# A nanobody against a WHG domain-containing protein

The starting design is a 112-residue nanobody that sits against the helices of a WHG domain-containing protein from Actinomycetes.

Target: MDATYATPGTPYERILKAAEAYVRFAAERPHQFRLLADPPNEPGALPGVADLVERHNDKLAAAINDGIADGTINPHLDPTTTATVLWAAMNGVLALHWRADRLRTDDTQVRGFVAAMTELVSAGLRRR

Starting nanobody: EVQLVESGGGLVQAGGSLRLSCVASGITLSILYNAWYRQPPGNERDWVATIIVTKTYYADSVKGRFTVSRDNAKNTLYLQMNSLEPEDTATYYCWDLFAEIWGQGTLVTVSS

Computed backbone of the complex, before any changes:
């Protein structure tokens, strides 16, 4: 590990900020998050949710693009694909909190999984 | 009002220790990223330490001597500073990624 992703004002910082905003959204608006993460099959149920997700993923992709341009992020990554993957992975981690079986996670476990995902993503984004 | 308030600074002899606190009010501290910076007299603000969830990172000049930690129940970020040197003299600031705000700073003076 080095100080690159620990320095504020970087593209990595912007990715973390977007991720935190999403985690806080899930905690503060759990009903809306659950609809987003496991949408009903009914048409038109989620018109504002798609806009929210698109804005979130656009912020992630823009930050990845800027990191490629400034040499801090791996230039072989596609910003749009990577943003979608990061969003989907975070959904998976956060959705575990609402499972009804023994795989359900509590708040402490969710924090641990977010930490683990942050470490994996940081390693994957680093310029090689 | 949303703010960060640093405390715990003061005058200390070289080799001594201090623990700085940064208490957030009006918001919950970032769950992903908090940092400490310092500004030596007449110089630019320098990065000191960062905590990302549970992982910690340090500038080379403080590694092994300083420890950053967070107490979520108290909504407080800490910086434990050991083996202080005169070069550690600075105003120390905490920073919260989510709110994008700085604290007001707490002065640390290390005398030889």
């Amino acid at each position: 590990m080095d100080a690159t992703y620990a320095t504020p004002g970087t593209p990595y910082e912007r990715i973390l900020k977007a991720a935190e905003a999403y985690v806080r959204f899930a905690a503060e608006r759990p009903h809306q998050f659950r609809l987003l993460a496991d949408p009903p099959n009914e048409p038109g149920a989620l018109p504002g949710v798609a806009d929210l997700v698109e804005r979130h993923n656009d912020k992630l992709a823009a930050a990845i693009n800027d990191g490629i341009a400034d040499g801090t992020i791996n230039p072989h990554l596609d910003p749009t694909t990577t943003a979608t993957v990061l969003w989907a992975a975070m959904n998976g981690v956060l959705a575990l909190h609402w499972r009804a079986d023994r795989l359900r996670t509590d708040d402490t476990q969710v924090r641990g999984f977010v930490a683990a995902m942050t470490e994996l993503v940081s390693a994957g984004l680093r310029r090689r | 009002e949303v703010q960060l308030v640093e405390s715990g600074g003061g005058l200390v002899q070289a080799g001594g220790s201090l623990r700085l606190s940064c208490v957030a009010s009006g918001i919950t501290l970032s769950i992903l990223y908090n940092a400490w910076y310092r500004q030596p007299p007449g110089n630019e603000r320098d990065w000191v330490a960062t905590i990302i969830v549970t992982k910690t990172y340090y500038a080379d000049s403080v590694k092994g001597r300083f420890t950053v930690s967070r107490d979520n129940a108290k909504n407080t970020l800490y910086l434990q500073m050991n083996s202080l040197e005169p070069e550690d003299t600075a105003t120390y600031y905490c920073w919260d990624l989510f709110a994008e705000i700085w604290g007001q700073g707490t002065l640390v003076t290390v005398s030889s």

Numbering runs sequentially along each chain, with no antibody scheme. Every structure and binding outcome here is computed, and nothing has been measured.

The binder's CDR1 and CDR3 loops lie along the target helix bearing E13, L16, K17, E20 and R24. CDR2 reaches the target's A115 on another helix and, together with the framework, touches its N-terminal stretch. Each candidate is compared with the parent, the best design so far, and every substitution is in the binder.

## CDR3 and CDR2 on the helices

Q: What does F98E, in CDR3, do to affinity for the target?

A: It lowers predicted affinity sharply. F98 lies against the target's E20, A21 and R24, and its backbone hydrogen-bonds to K17. The candidate has no reliable pose, but glutamate probably costs nonpolar surface and brings negative charge close to E20.

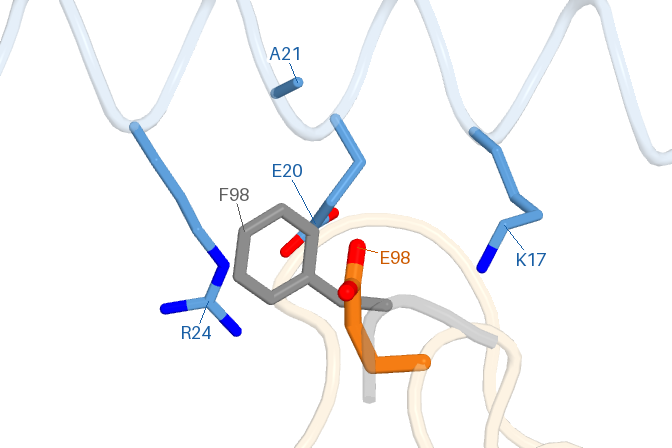
F98E near the target's K17, E20, A21 and R24, with the old side chain gray, the new one orange and target residues blue. These views use one predicted model apiece and draw its polar contacts as dashes; the description keeps to bonds found in a majority of the models.

Q: How does V53L, in CDR2, affect binding strength?

A: Predicted strength decreases. V53 rests on the target's A115, and with leucine the complex cannot be placed with confidence. Both side chains are nonpolar, so shape may be the difficulty.

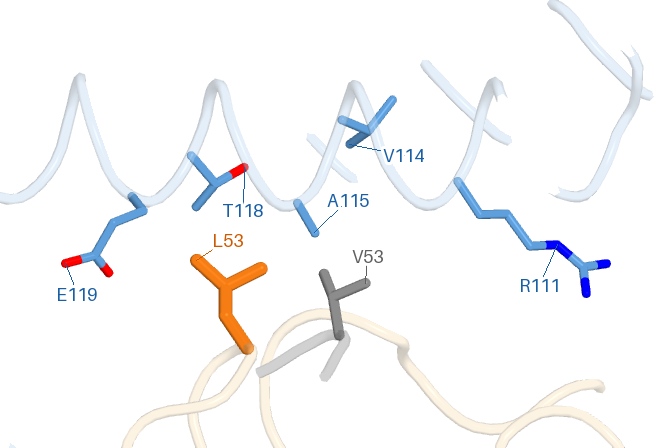
V53L near the target's R111, A115 and T118.

Q: Does binding rise after V53D in CDR2 and L97R in CDR3?

A: No, it is predicted to fall steeply, and the pose becomes uncertain. Charges replace nonpolar side chains that touch the target's A115 (V53) and E13, L16 and K17 (L97). Either could be costly to bury.

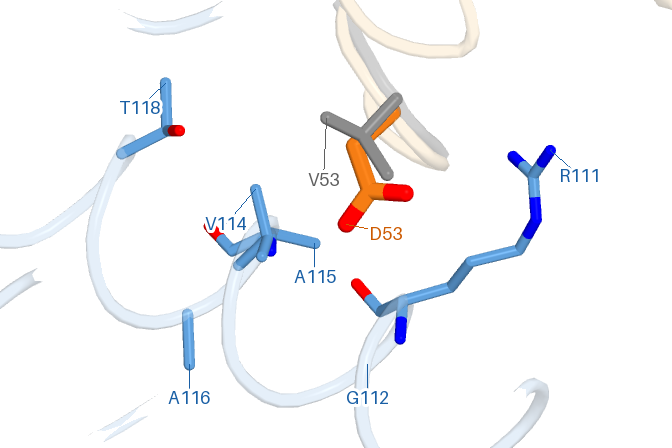
V53D, laid onto the parent's pose, near the target's R111, V114 and A115.

## Across the CDR loops

Q: What should we expect from I31F, Y57L and L97F, in CDR1, CDR2 and CDR3 respectively?

A: Binding is likely comparable to the parent's, which stays. F31 keeps the backbone hydrogen bond to the target's E20 and adds packing on E20, V23 and V114, while F97 touches the same residues as leucine. Position 57 lets go of the target's M1 and Y5, binder Y33 and Y37 lose packing, and binder E100 nears the like-charged target E13. Gains and losses may cancel.

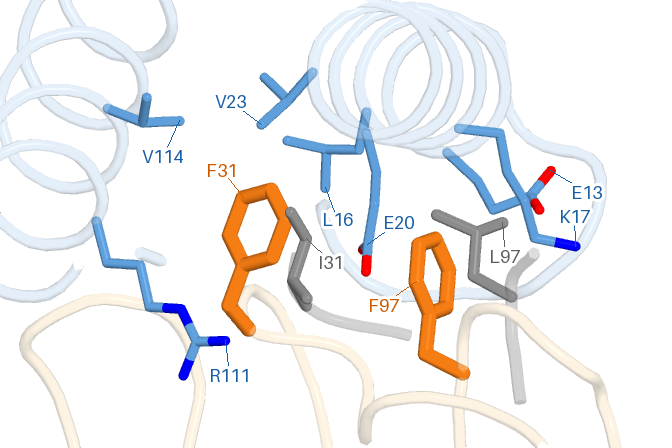
I31F and L97F near the target's L16, E20, V23 and V114.

Q: Up, down or flat: binding after L32V in CDR1 with W95L and L97M in CDR3?

A: Down, by prediction, with no dependable pose. In the parent, L32 covers the target's L16 and E20, W95 meets P8, and L97 spans E13, L16 and K17. Smaller side chains at 32 and 95 could leave gaps, though no substitution is isolated.

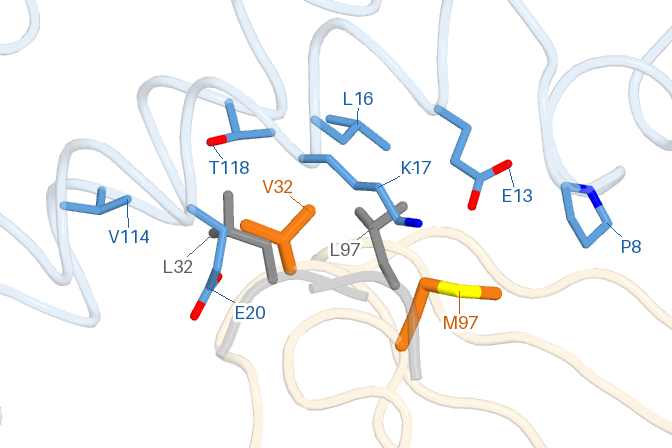
L32V and L97M near the target's E13, L16, K17 and E20.

Q: Do L29D in CDR1 and L97I in CDR3 make the binder stickier?

A: No, it is modelled as far less sticky, and its placement is unclear. L29 only grazes the target's E20 and R24, but aspartate there might repel E20. Isoleucine branches nearer the backbone than leucine and might fit poorly against the target's L16.

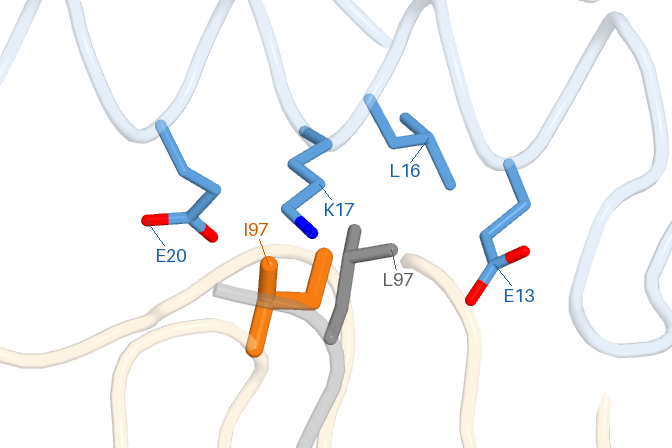
L97I near the target's E13, L16, K17 and E20.

Q: What do I31F and L97F alone do to affinity?

A: They leave predicted affinity about unchanged, so the parent stays. F31 adds packing on the target's E20 and V23, and F97 keeps leucine's partners, but binder L32, Y37 and Y57 each lose some packing. The similar result with Y57L included suggests that this tyrosine contributes little here.

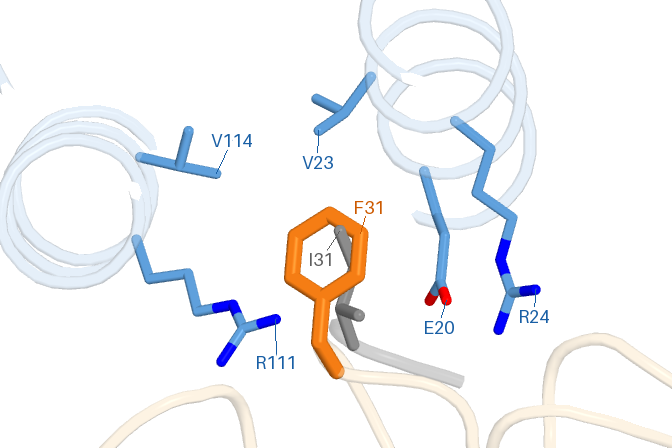
I31F near the target's E20, V23 and R111.

Q: What is the impact of I31P, in CDR1, on binding strength?

A: Predicted strength drops greatly, and no trustworthy pose emerges. I31 hydrogen-bonds to the target's E20 through its backbone. Proline has no amide hydrogen to donate and restricts the loop, so it probably breaks this anchor.

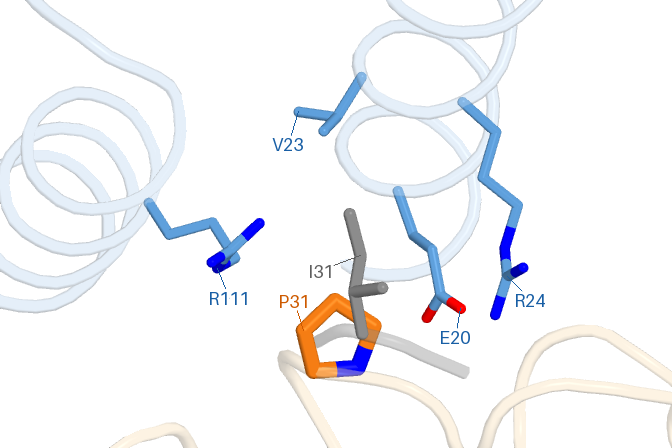
I31P near the target's E20, V23 and R24.

## CDR2 and the helix around A115

Q: Does binding rise after V53Y?

A: Yes, it is predicted to rise, and this candidate becomes the parent. Valine reaches only the target's A115, whereas tyrosine also covers R111 and G112. Glycine and alanine leave a shallow surface that plausibly suits a flat ring better than leucine's branched tip. Elsewhere, binder I31 gains the target's R111 and binder Y37 and T50 engage its Y5, while binder L32, W47 and E100 give up some packing.

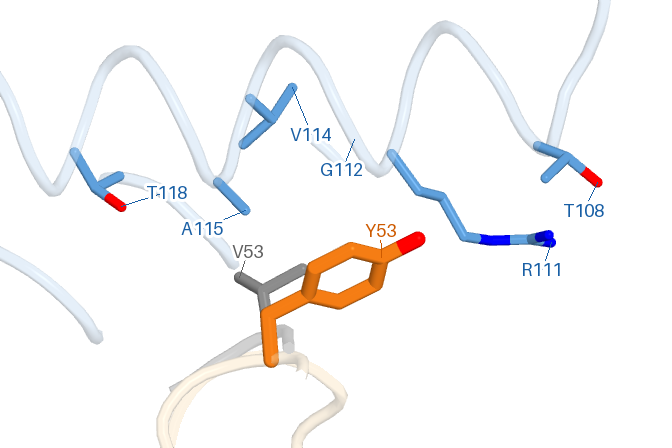
V53Y near the target's R111, G112 and A115.

Q: How should Y53W with Y58F, both in CDR2, compare with the parent?

A: Binding is likely impaired. W53 touches the target's R111, G112 and A115 just as tyrosine does, and position 58 loses only a faint contact with the target's D2. These contacts do not explain the decline.

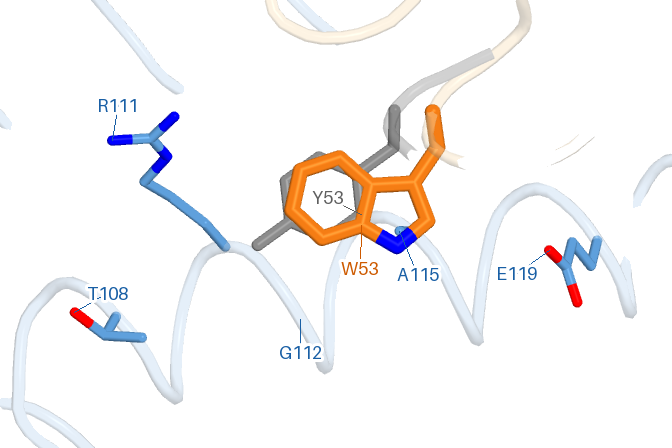
Y53W near the target's R111, G112 and A115.

## CDR1 and CDR3 along the E13–R24 helix

Q: Up, down or flat: binding after I31F in CDR1 with L97N and F98L in CDR3?

A: Up, in the prediction, and all are carried forward. F31 retains isoleucine's contacts and extends to the target's nonpolar V23 and V114. N97 trades packing on the target's L16 and K17 for a hydrogen bond to the E13 backbone, although binder W95 loses its bond to E13. L98 still covers the target's E20, A21 and R24 but leaves K17. The credit belongs to the combination.

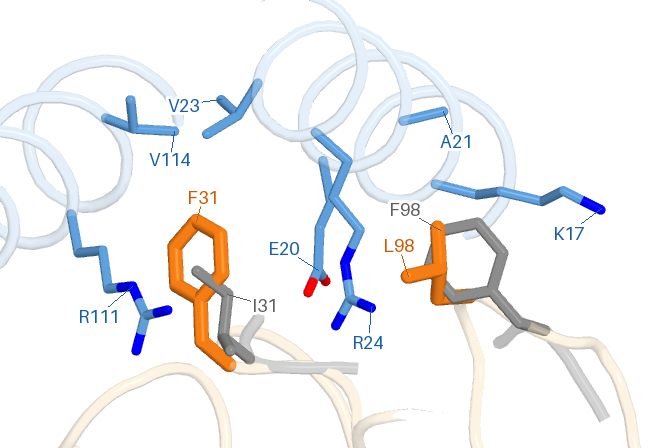
F98L and I31F near the target's E20, A21, V23, R24 and V114.

Q: Do F31N and Y33F in CDR1, with E100P in CDR3, make the binder stickier?

A: No, much less sticky by prediction, with no settled pose. The candidate removes the ring that lies on the target's V23 and V114, the hydroxyl that can bond to its E13, and the carboxylate paired with its K17. Proline may also distort CDR3, and these effects cannot be separated.

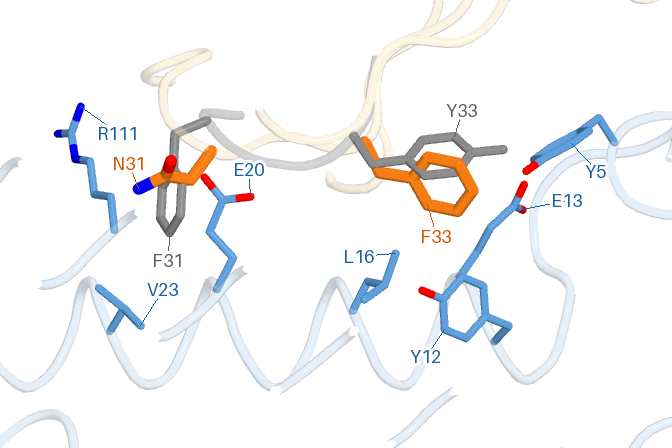
Y33F and F31N, laid onto the parent's pose, near the target's E13, L16, E20 and V23.

Q: What do L32S in CDR1, T50V in CDR2 and L98H in CDR3 do to affinity?

A: They lower predicted affinity. S32 gains hydrogen bonds to the target's E20 but leaves A115, and H98 bonds to R24 but leaves E20 and A21. Position 50 loses the target's Y5, and binder Y33 shifts its hydrogen bond from the target's E13 to the A6 backbone. The new polar contacts apparently do not repay what is lost.

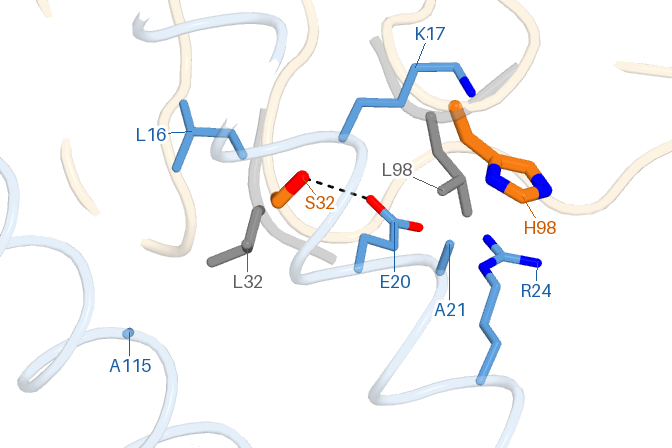
L98H and L32S near the target's E20, A21, R24 and A115.

Q: How do Y33L in CDR1 and E100S in CDR3 affect binding strength?

A: Predicted strength increases, making this the new parent. L33 keeps the packing on the target's E13 and L16 without tyrosine's hydrogen bond, and S100 replaces the salt bridge to K17 with a hydrogen bond. Binder L32 and I52 now reach the target's L16, while binder T50 leaves its Y5. The smaller leucine may let neighbors close around L16, and serine removes an acid near E13, but neither is tested alone.

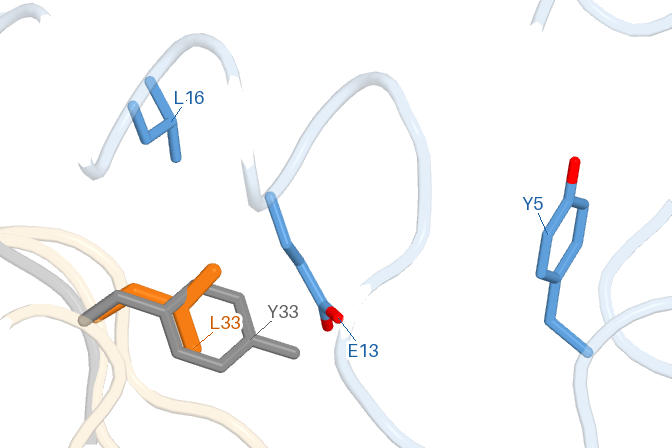
Y33L near the target's Y5, E13 and L16.

## Positions 53, 97, 30 and 98

Q: Does binding rise after Y53P, in CDR2?

A: No, it is predicted to fall. Proline keeps the target's A115 but uncovers R111 and G112. Binder L32, I52 and K55 lose packing on the helices, and new contacts with the target's Y5 evidently do not compensate. This supports a role for the tyrosine's broad face.

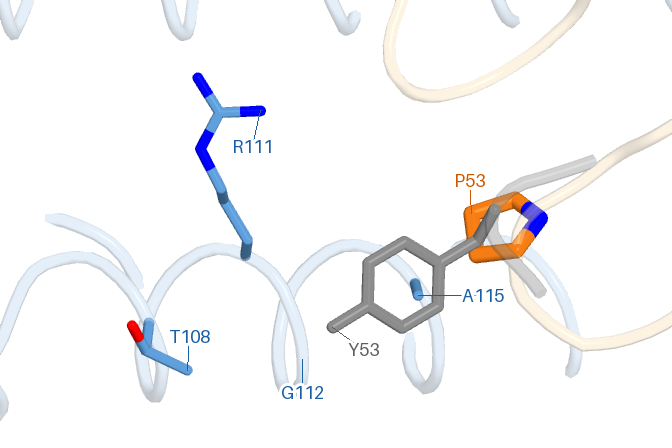
Y53P near the target's R111, G112 and A115.

Q: What outcome is expected for N97F, in CDR3?

A: Binding is likely to be greatly impaired. Phenylalanine packs against the target's E13, L16 and K17 but forfeits asparagine's hydrogen bond to the E13 backbone. Earlier candidates tolerate phenylalanine in place of leucine, which also lacks that bond, so the bond or asparagine's compact fit probably matters in this parent.

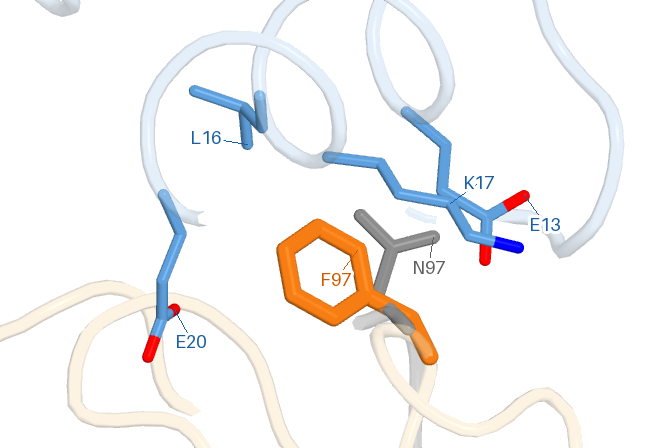
N97F near the target's E13, L16 and K17.

Q: Up, down or flat: binding after S30M in CDR1 and L98F in CDR3?

A: Far down, as computed, and the pose is unresolved. Methionine lacks the hydroxyl with which S30 can bond to the target's E20. L98 lies on the target's E20, A21 and R24, as phenylalanine does in earlier parents, so S30M is the likelier cause, though this is unproven.

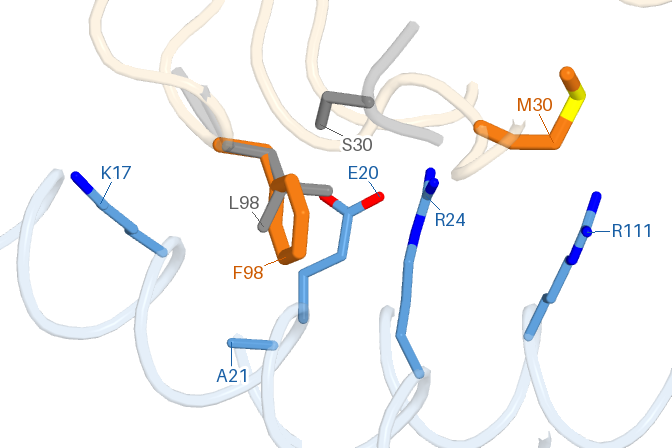
L98F and S30M, laid onto the parent's pose, near the target's E20, A21 and R24.

## What this target wants

The best design carries I31F, Y33L, V53Y, L97N, F98L and E100S. It is predicted to bind far better than the start, with a confidently modelled interface.

Final nanobody: EVQLVESGGGLVQAGGSLRLSCVASGITLSFLLNAWYRQPPGNERDWVATIIYTKTYYADSVKGRFTVSRDNAKNTLYLQMNSLEPEDTATYYCWDNLASIWGQGTLVTVSS

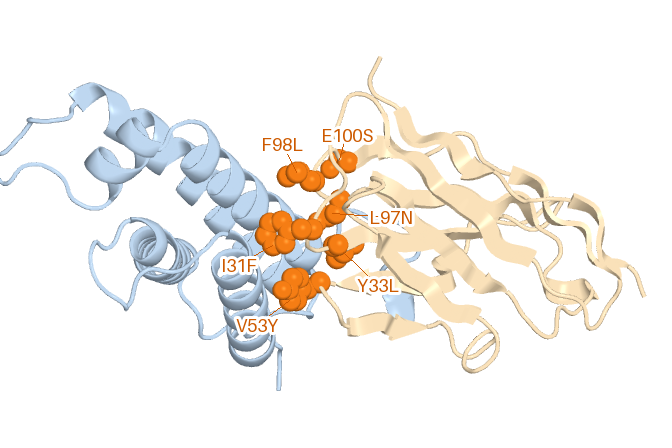
The final complex, with the target pale blue, the binder pale orange and side chains that differ from the start as orange spheres.

The best-supported preferences are tyrosine at binder position 53, spread over the target's R111, G112 and A115, and asparagine at 97, bonded to the target's E13 backbone. The predictions also favor anchoring the target's E20 through binder S30 and the backbone of position 31.

On evidence from combined substitutions, they favor phenylalanine at 31 against the target's V23 and V114, leucines at 32 and 33 around its L16, leucine at 98 over its A21, and serine at 100 beside its K17.

They disfavor proline at 31 or 53, leucine at 53, glutamate at 98, and exchanging asparagine for phenylalanine at 97. Less certainly, they argue against placing charges at 53 and 97 or trading nonpolar packing at 32 and 98 for extra hydrogen bonds.